Nanobody swaps against a RelE/StbE-family toxin from Parcubacteria

The target is a type II toxin-antitoxin system mRNA interferase toxin of the RelE/StbE family, from the Parcubacteria group. The binder is a nanobody, and both chains are numbered sequentially from their first residue shown here, so the nanobody numbers follow no antibody scheme.

Target sequence: MHILYHKDFKKDYKKAPKKVREQFKERRTLFEQDRAHPLLEDHPLKQNWQGTRSFNINCDWRVVYRLLAEGVVEIVAMGTHHQLYGK
Starting nanobody: QVQLVESGGGLVQAGGSLRLSCAASRRTSSIDIMAWFRQAPGKEREFVAKIKLVTGTTTYGDSVKGRFTISRDNAEYLVYLQMDSLKPEDTAVYYCAANDDVIDSNDASDYEYWGQGTQVTVSS

Structure prediction before any mutation:
């Protein structure tokens, strides 16, 4: 699997707490091994995020990504549920 | 918490060689890339070389490719910069920097951890 990082994600990542950044790297490893793993809760997004998918970093923080091709993923955003979805 | 310590700078004649070292004071999961930058008086910091600590993958700035070699000691989180065929334009303060692999950049503004720098002076 090849993972690309959008510039907007890199900005989100730099602002995130250090612990959340470390948790992201753990979940990235899990995501690379098994996208279907229950802890990820990988699912498509709707409305403003149409055409993207999400997986969990922890109980609150999420990754937003899109599939570019077979085995090629672009991570486009990271944030809390509130930051990403407005509620 | 993380400190980078450079060593090996000094004065050398053109055509000579010098080896810089950089060590992290503490190994952490937030250090995946170690890099060298340099800054000559009145210029911006210039990317010199970087190495991914896990894979050993190296990248060089165009001005030093073929003359400089970056390498690592996996056991110690040590990184070396072997500088051969030195020129007066290589005169600068050389900085060690470190970052995690998510950022993976040649841009100095993207690096989180920095050393104090070591002076390299190449006389003609």

All structures and binding outcomes on this page were computed, plausible as they may look, and none was measured.

The nanobody sat on a largely helical, strongly basic face of the target. Its CDR3 did most of the work. Binder V102 rested against a greasy patch formed by target Y5, F9, Y13 and F24, while I103 lay against K14. Around them stood a ring of acids: D100 hydrogen-bonded to Y13, D101 formed a salt bridge with R28, D110 with K14, and E112 with R21. From CDR1, D32 paired with target K25, and the backbone of S29 hydrogen-bonded to the same lysine. Each trial below changed the current lead, which at the outset was the starting nanobody.

1. Trial 1 was V102L, in CDR3. Against the target, the V102L variant was predicted to perform worse than the current lead, which stayed in place. V102 had filled the patch of target Y5, F9, Y13 and F24. The model could not place L102 reliably, so its contacts are unknown. Leucine is larger than valine, and the extra bulk may have suited this patch poorly.

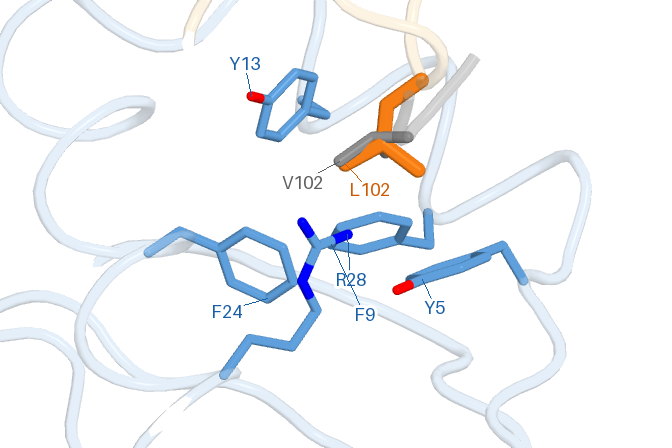
Binder V102L in close-up, with the old side chain in gray, the new one in orange and target residues Y5, F9, Y13, F24 and R28 in blue. Each close-up shows one of several predicted models, with close polar atoms joined by dashes; a bond that most other predictions lack is treated as absent in the text.

2. Trial 2 was S30W, in CDR1. The S30W swap was predicted to be roughly neutral for binding, and the current lead was kept. S30 had only grazed target K18 and K25. W30 lay against K18, R21 and E22 and added a hydrogen bond to E22. The contacts do not explain why this larger footprint brought no predicted gain.

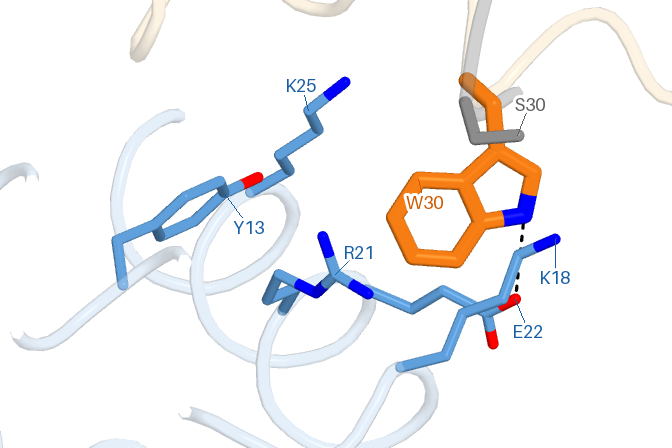
Binder S30W in close-up, with target residues Y13, K18, R21, E22 and K25.

3. Trial 3 was D101N, in CDR3. D101N was worth a look, because it was predicted to impair binding to the target by a wide margin; the current lead was unchanged. D101 had formed a salt bridge with target R28. N101 could not be placed with confidence, but asparagine is uncharged and cannot form that salt bridge, which probably accounts for some of the loss.

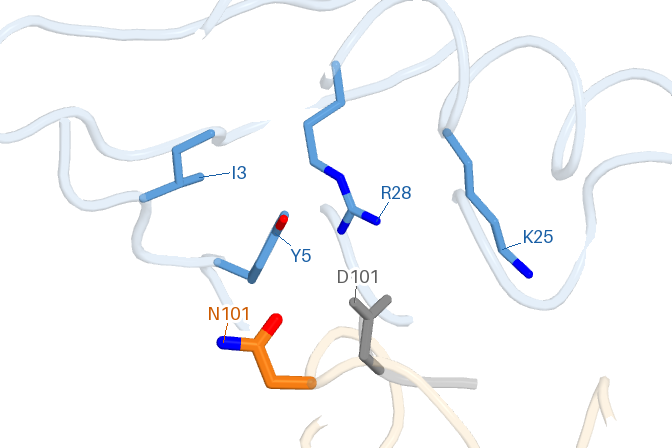
Binder D101N in close-up, with target residues I3, Y5, K25 and R28.

4. Trial 4 was I103L, in CDR3. Against the target, the I103L variant was predicted to perform better than the current lead, and it took over that role. I103 had rested against target K14 alone. L103 reached K10, Y13 and K14. The two side chains are equally greasy and similar in size, so the likely benefit was leucine's different shape, which let it touch more of the surface.

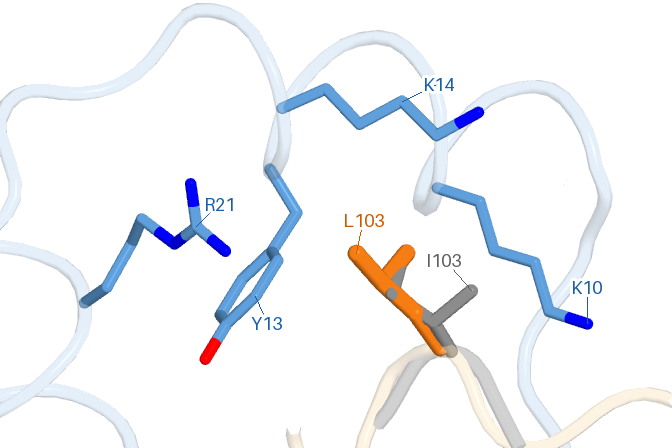
Binder I103L in close-up, with target residues K10, Y13, K14 and R21.

5. Trial 5 was D110L, in CDR3, made on the lead that now carried L103. The D110L swap was predicted to be about neutral for binding, so D110 was retained. The aspartate had held a salt bridge with target K14; L110 gave that up and lay against K10 instead. A plausible reading is that greasy contact with the lysine's carbon chain roughly made up for the lost charge pair.

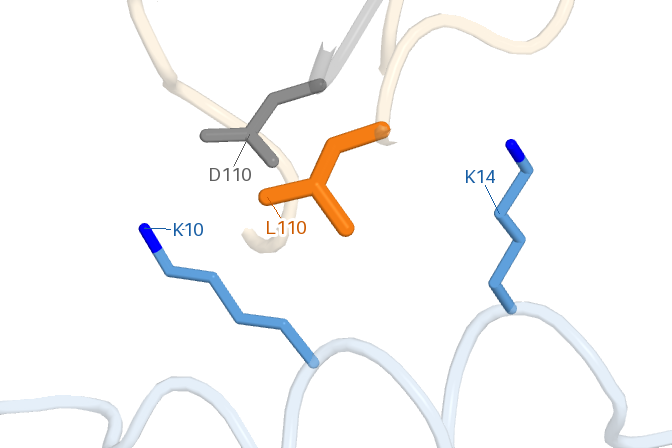
Binder D110L in close-up, with target residues K10 and K14.

6. Trial 6 joined S29K in CDR1 with E112R in CDR3. S29K + E112R was worth a look, because the pair was predicted to impair binding to the target severely, and the current lead stood. S29 had just brushed target E22, while E112 had formed a salt bridge with R21. Neither new side chain could be placed reliably. Both swaps added positive charge to a binder facing a basic surface, a likely source of repulsion, but their separate effects are unknown.

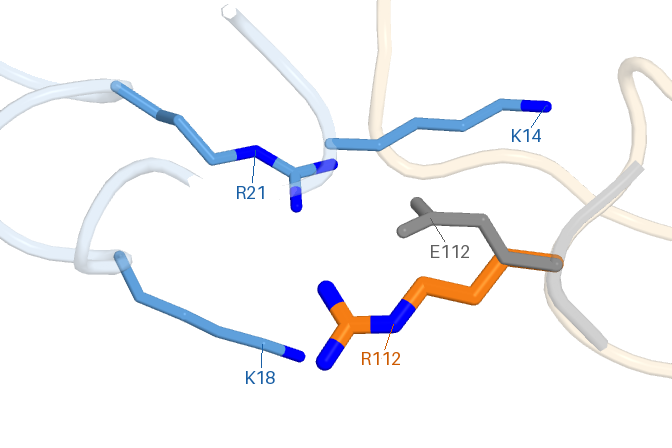
Binder E112R laid onto the earlier design's pose, with target residues K14, K18 and R21.

7. Trial 7 joined D101E and Y111W, both in CDR3. Against the target, the D101E + Y111W variant was predicted to perform better than the current lead, and both swaps were carried forward. E101 kept the salt bridge with target R28, and W111 merely skimmed K14, where Y111 had made no lasting contact. Nearby, D107 gained a salt bridge with K7, and D110 moved its own from K14 to K7 while also resting against K10. D100 lost its packing against K25. The new charge pairs with K7 may explain the gain, though which swap brought them about cannot be told.

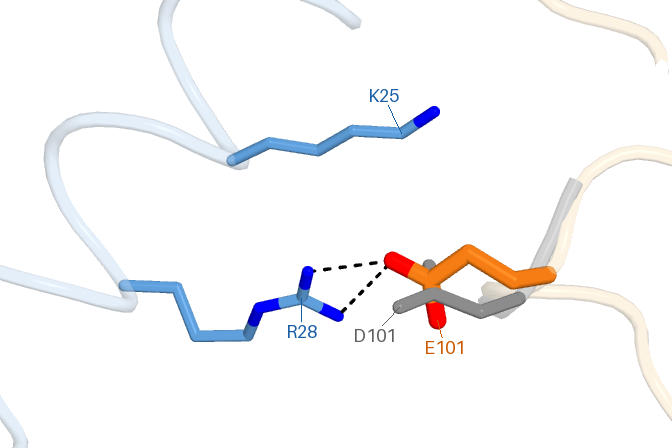
Binder D101E in close-up, with target residues K25 and R28.

8. Trial 8 was S105E, in CDR3. The S105E swap was predicted to hurt binding badly, and S105 remained in the current lead. The serine had made only light contact with target K10, and E105 had no dependable position in the model. An acid beside a lysine looks reasonable on charge alone, so the contacts do not explain this result.

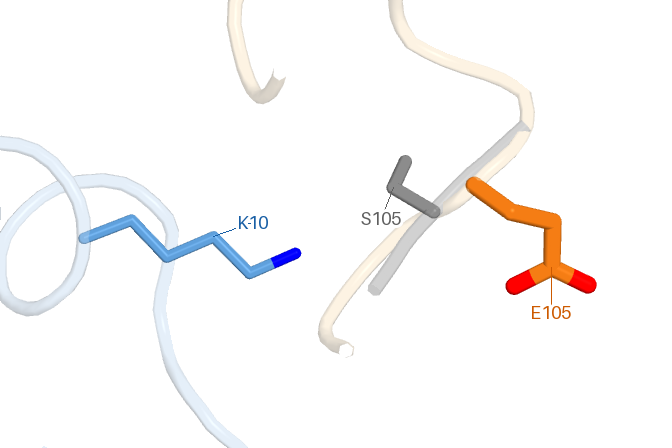
Binder S105E laid onto the earlier design's pose, with target residue K10.

9. Trial 9 joined D100S and S109D, both in CDR3. D100S + S109D was worth a look, because it was predicted to impair binding to the target strongly; the current lead held. S100 kept the hydrogen bond to target Y13 but lost the packing there and the salt bridge with K25. D109 lost S109's hydrogen bond to K7 and its backbone hydrogen bond to K14. The whole pose shifted, and the salt bridges of E101 with R28 and of D107 and D110 with K7 went too. Losing the acid at 100 probably contributed, but the trial cannot divide the blame.

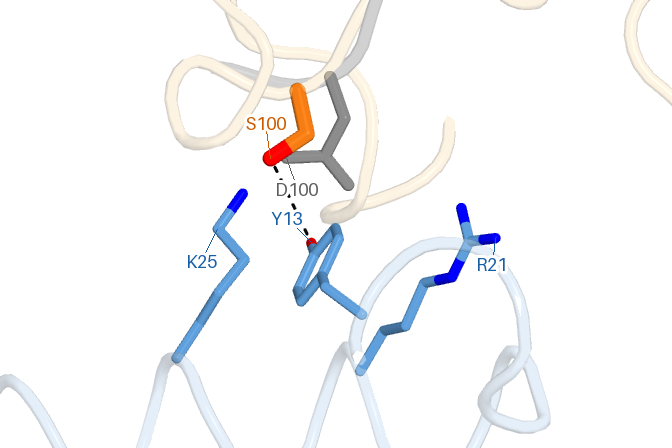
Binder D100S in close-up, with target residues Y13, R21 and K25.

10. Trial 10 was S105H, in CDR3. Against the target, the S105H variant was predicted to perform far worse than the current lead, which was retained. H105 gave up even the slight touch S105 had made on target K10. Around it, D107 and D110 lost their salt bridges with K7, S109 lost its backbone hydrogen bond to K14, and D110 paired with K14 instead. Histidine's greater size may have disturbed the loop.

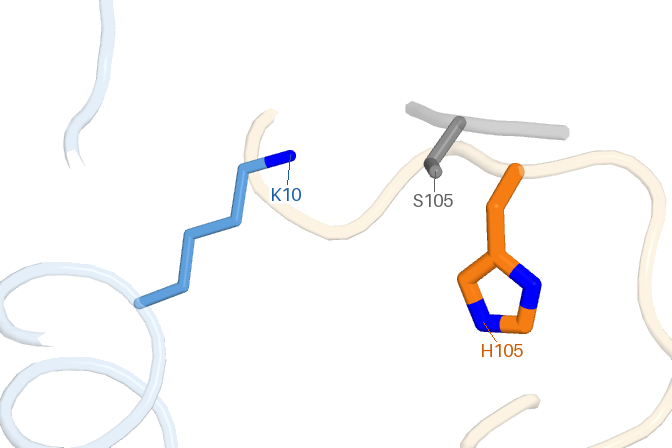
Binder S105H in close-up, with target residue K10.

11. Trial 11 was E101Q, in CDR3. The E101Q swap was predicted to hurt binding, and E101 stayed. The glutamate's salt bridge with target R28 disappeared, and Q101 made no steady contact of its own. D107 and D110 also lost their salt bridges with K7, and D110 its packing on K10. Glutamine is close to glutamate in size but has no charge, so the missing charge is the likely cause.

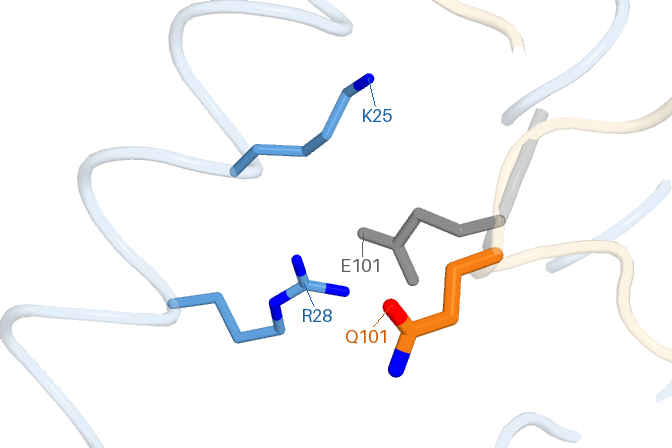
Binder E101Q in close-up, with target residues K25 and R28.

12. Trial 12 joined D107V and S109W, both in CDR3. D107V + S109W was worth a look, because it was predicted to impair binding to the target heavily, leaving the current lead as it was. V107 lost the salt bridge with target K7 and touched nothing steadily. W109 kept the backbone hydrogen bond to K14 but not the serine's hydrogen bond to K7. D110 also lost its contacts with K7 and K10. Valine cannot replace an acid's charge, which may be part of the reason, but the swaps were not separated.

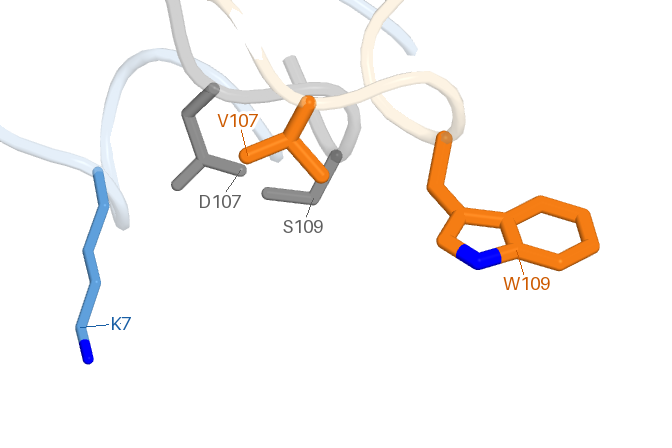
Binder D107V and S109W in close-up, with target residue K7.

13. Trial 13 was V102L again, now on the lead carrying L103, E101 and W111. Against the target, the V102L variant was predicted to perform far worse than the current lead, so V102 was kept. L102 still rested against target Y5, Y13 and F24 but lost F9 and K25. D107 and D110 lost their salt bridges with K7, and D110 its packing on K10. As before, leucine's extra bulk may have been hard to fit.

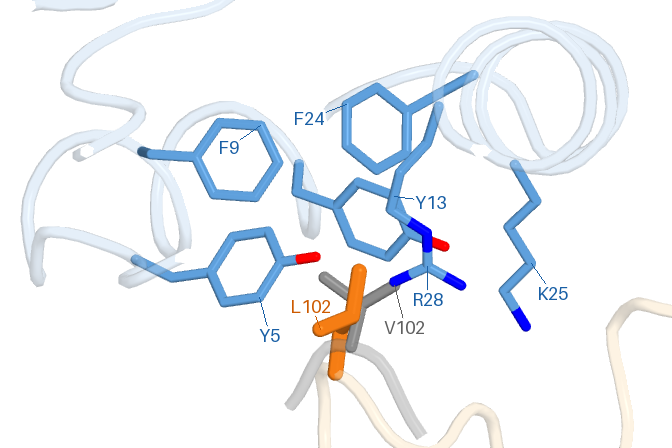
Binder V102L on the later lead, with target residues Y5, F9, Y13, F24, K25 and R28.

14. Trial 14 was L103W, in CDR3. The L103W swap was predicted to hurt binding greatly, and the current lead kept L103. W103 still lay against target Y13 and K14 but no longer K10. The pose shifted: V102 left F24, D107 lost its salt bridge with K7, and S109 lost its backbone hydrogen bond to K14. A new salt bridge between binder D32 and target R28 did not make up for this. Tryptophan was probably too large for the space leucine had filled.

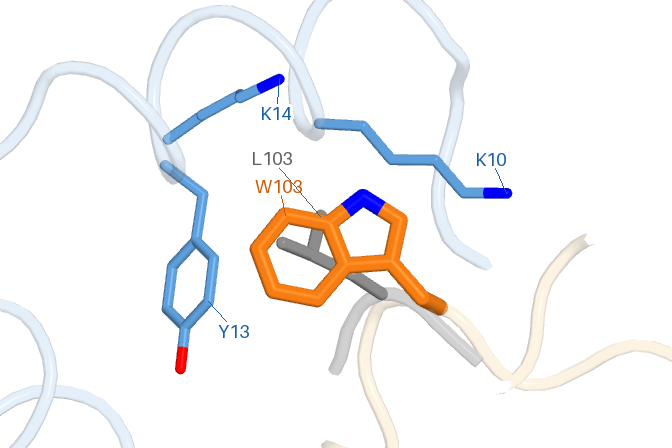
Binder L103W in close-up, with target residues K10, Y13 and K14.

15. Trial 15 joined D107Y and S109G, both in CDR3. D107Y + S109G was worth a look, because it was predicted to impair binding to the target, and neither swap was adopted. Y107 lost the salt bridge with target K7 and found no steady partner. G109 lost both of the serine's hydrogen bonds, to K7 and K14, and D110 again lost its hold on K7 and K10. The missing acid at 107 is a likely factor, although the glycine may have mattered as well.

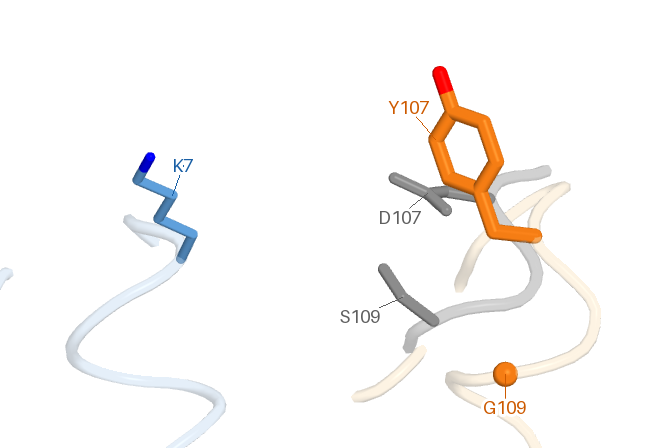
Binder D107Y and S109G in close-up, with target residue K7.

16. Trial 16 was D110L again, on the lead carrying E101, L103 and W111. Against the target, the D110L variant was predicted to perform better than the current lead, and it replaced it. D110 had paired with target K7 and K10 and rested against K10. L110 gave up both salt bridges and lay against K10 and K11, while the backbone of W111 gained a hydrogen bond to K14. V102 lost its contact with F24. Leucine's greasy contact with the lysines' carbon chains probably more than repaid the lost charge here.

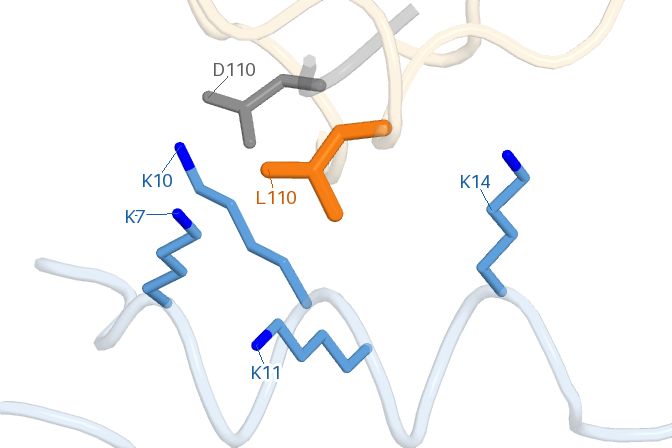
Binder D110L on the later lead, with target residues K7, K10, K11 and K14.

The last lead was the best design overall, predicted to bind far better than the starting nanobody. It carries D101E, I103L, D110L and Y111W.

Final nanobody: QVQLVESGGGLVQAGGSLRLSCAASRRTSSIDIMAWFRQAPGKEREFVAKIKLVTGTTTYGDSVKGRFTISRDNAEYLVYLQMDSLKPEDTAVYYCAANDEVLDSNDASLWEYWGQGTQVTVSS

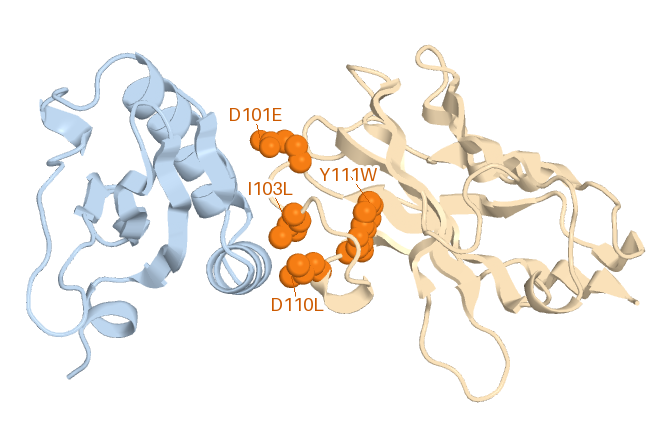
The whole final complex, with the target in pale blue, the nanobody in pale orange and the side chains that differ from the start as orange spheres.

What this target wants from a binder, as far as the predictions favor anything, is a CDR3 with a compact greasy center and well-placed acids around it. At the center, valine at 102 suits target Y5, F9 and Y13, and leucine there did worse both times. Leucine at 103 covers K10, Y13 and K14 better than isoleucine or tryptophan.

Position 101 needs a negative charge for target R28, since both uncharged amides lost ground. Acids also look useful at 100 for K25, at 107 for K7 and at 112 for K18 and R21, though these were only tested alongside other swaps. Not every position near a lysine wants an acid: at 110, leucine matched aspartate on one lead and beat it on a later one.

Serine at 105 is best left alone, as glutamate and histidine both did much worse. Serine at 109 also looks worth keeping, with less certainty, because its replacements always came with a second change. Tryptophan at 111 belongs to the best design, but its own share of the gain is unknown. Above all, the predictions favor avoiding added positive charge against this basic face, and avoiding bulk where the central loop already fits.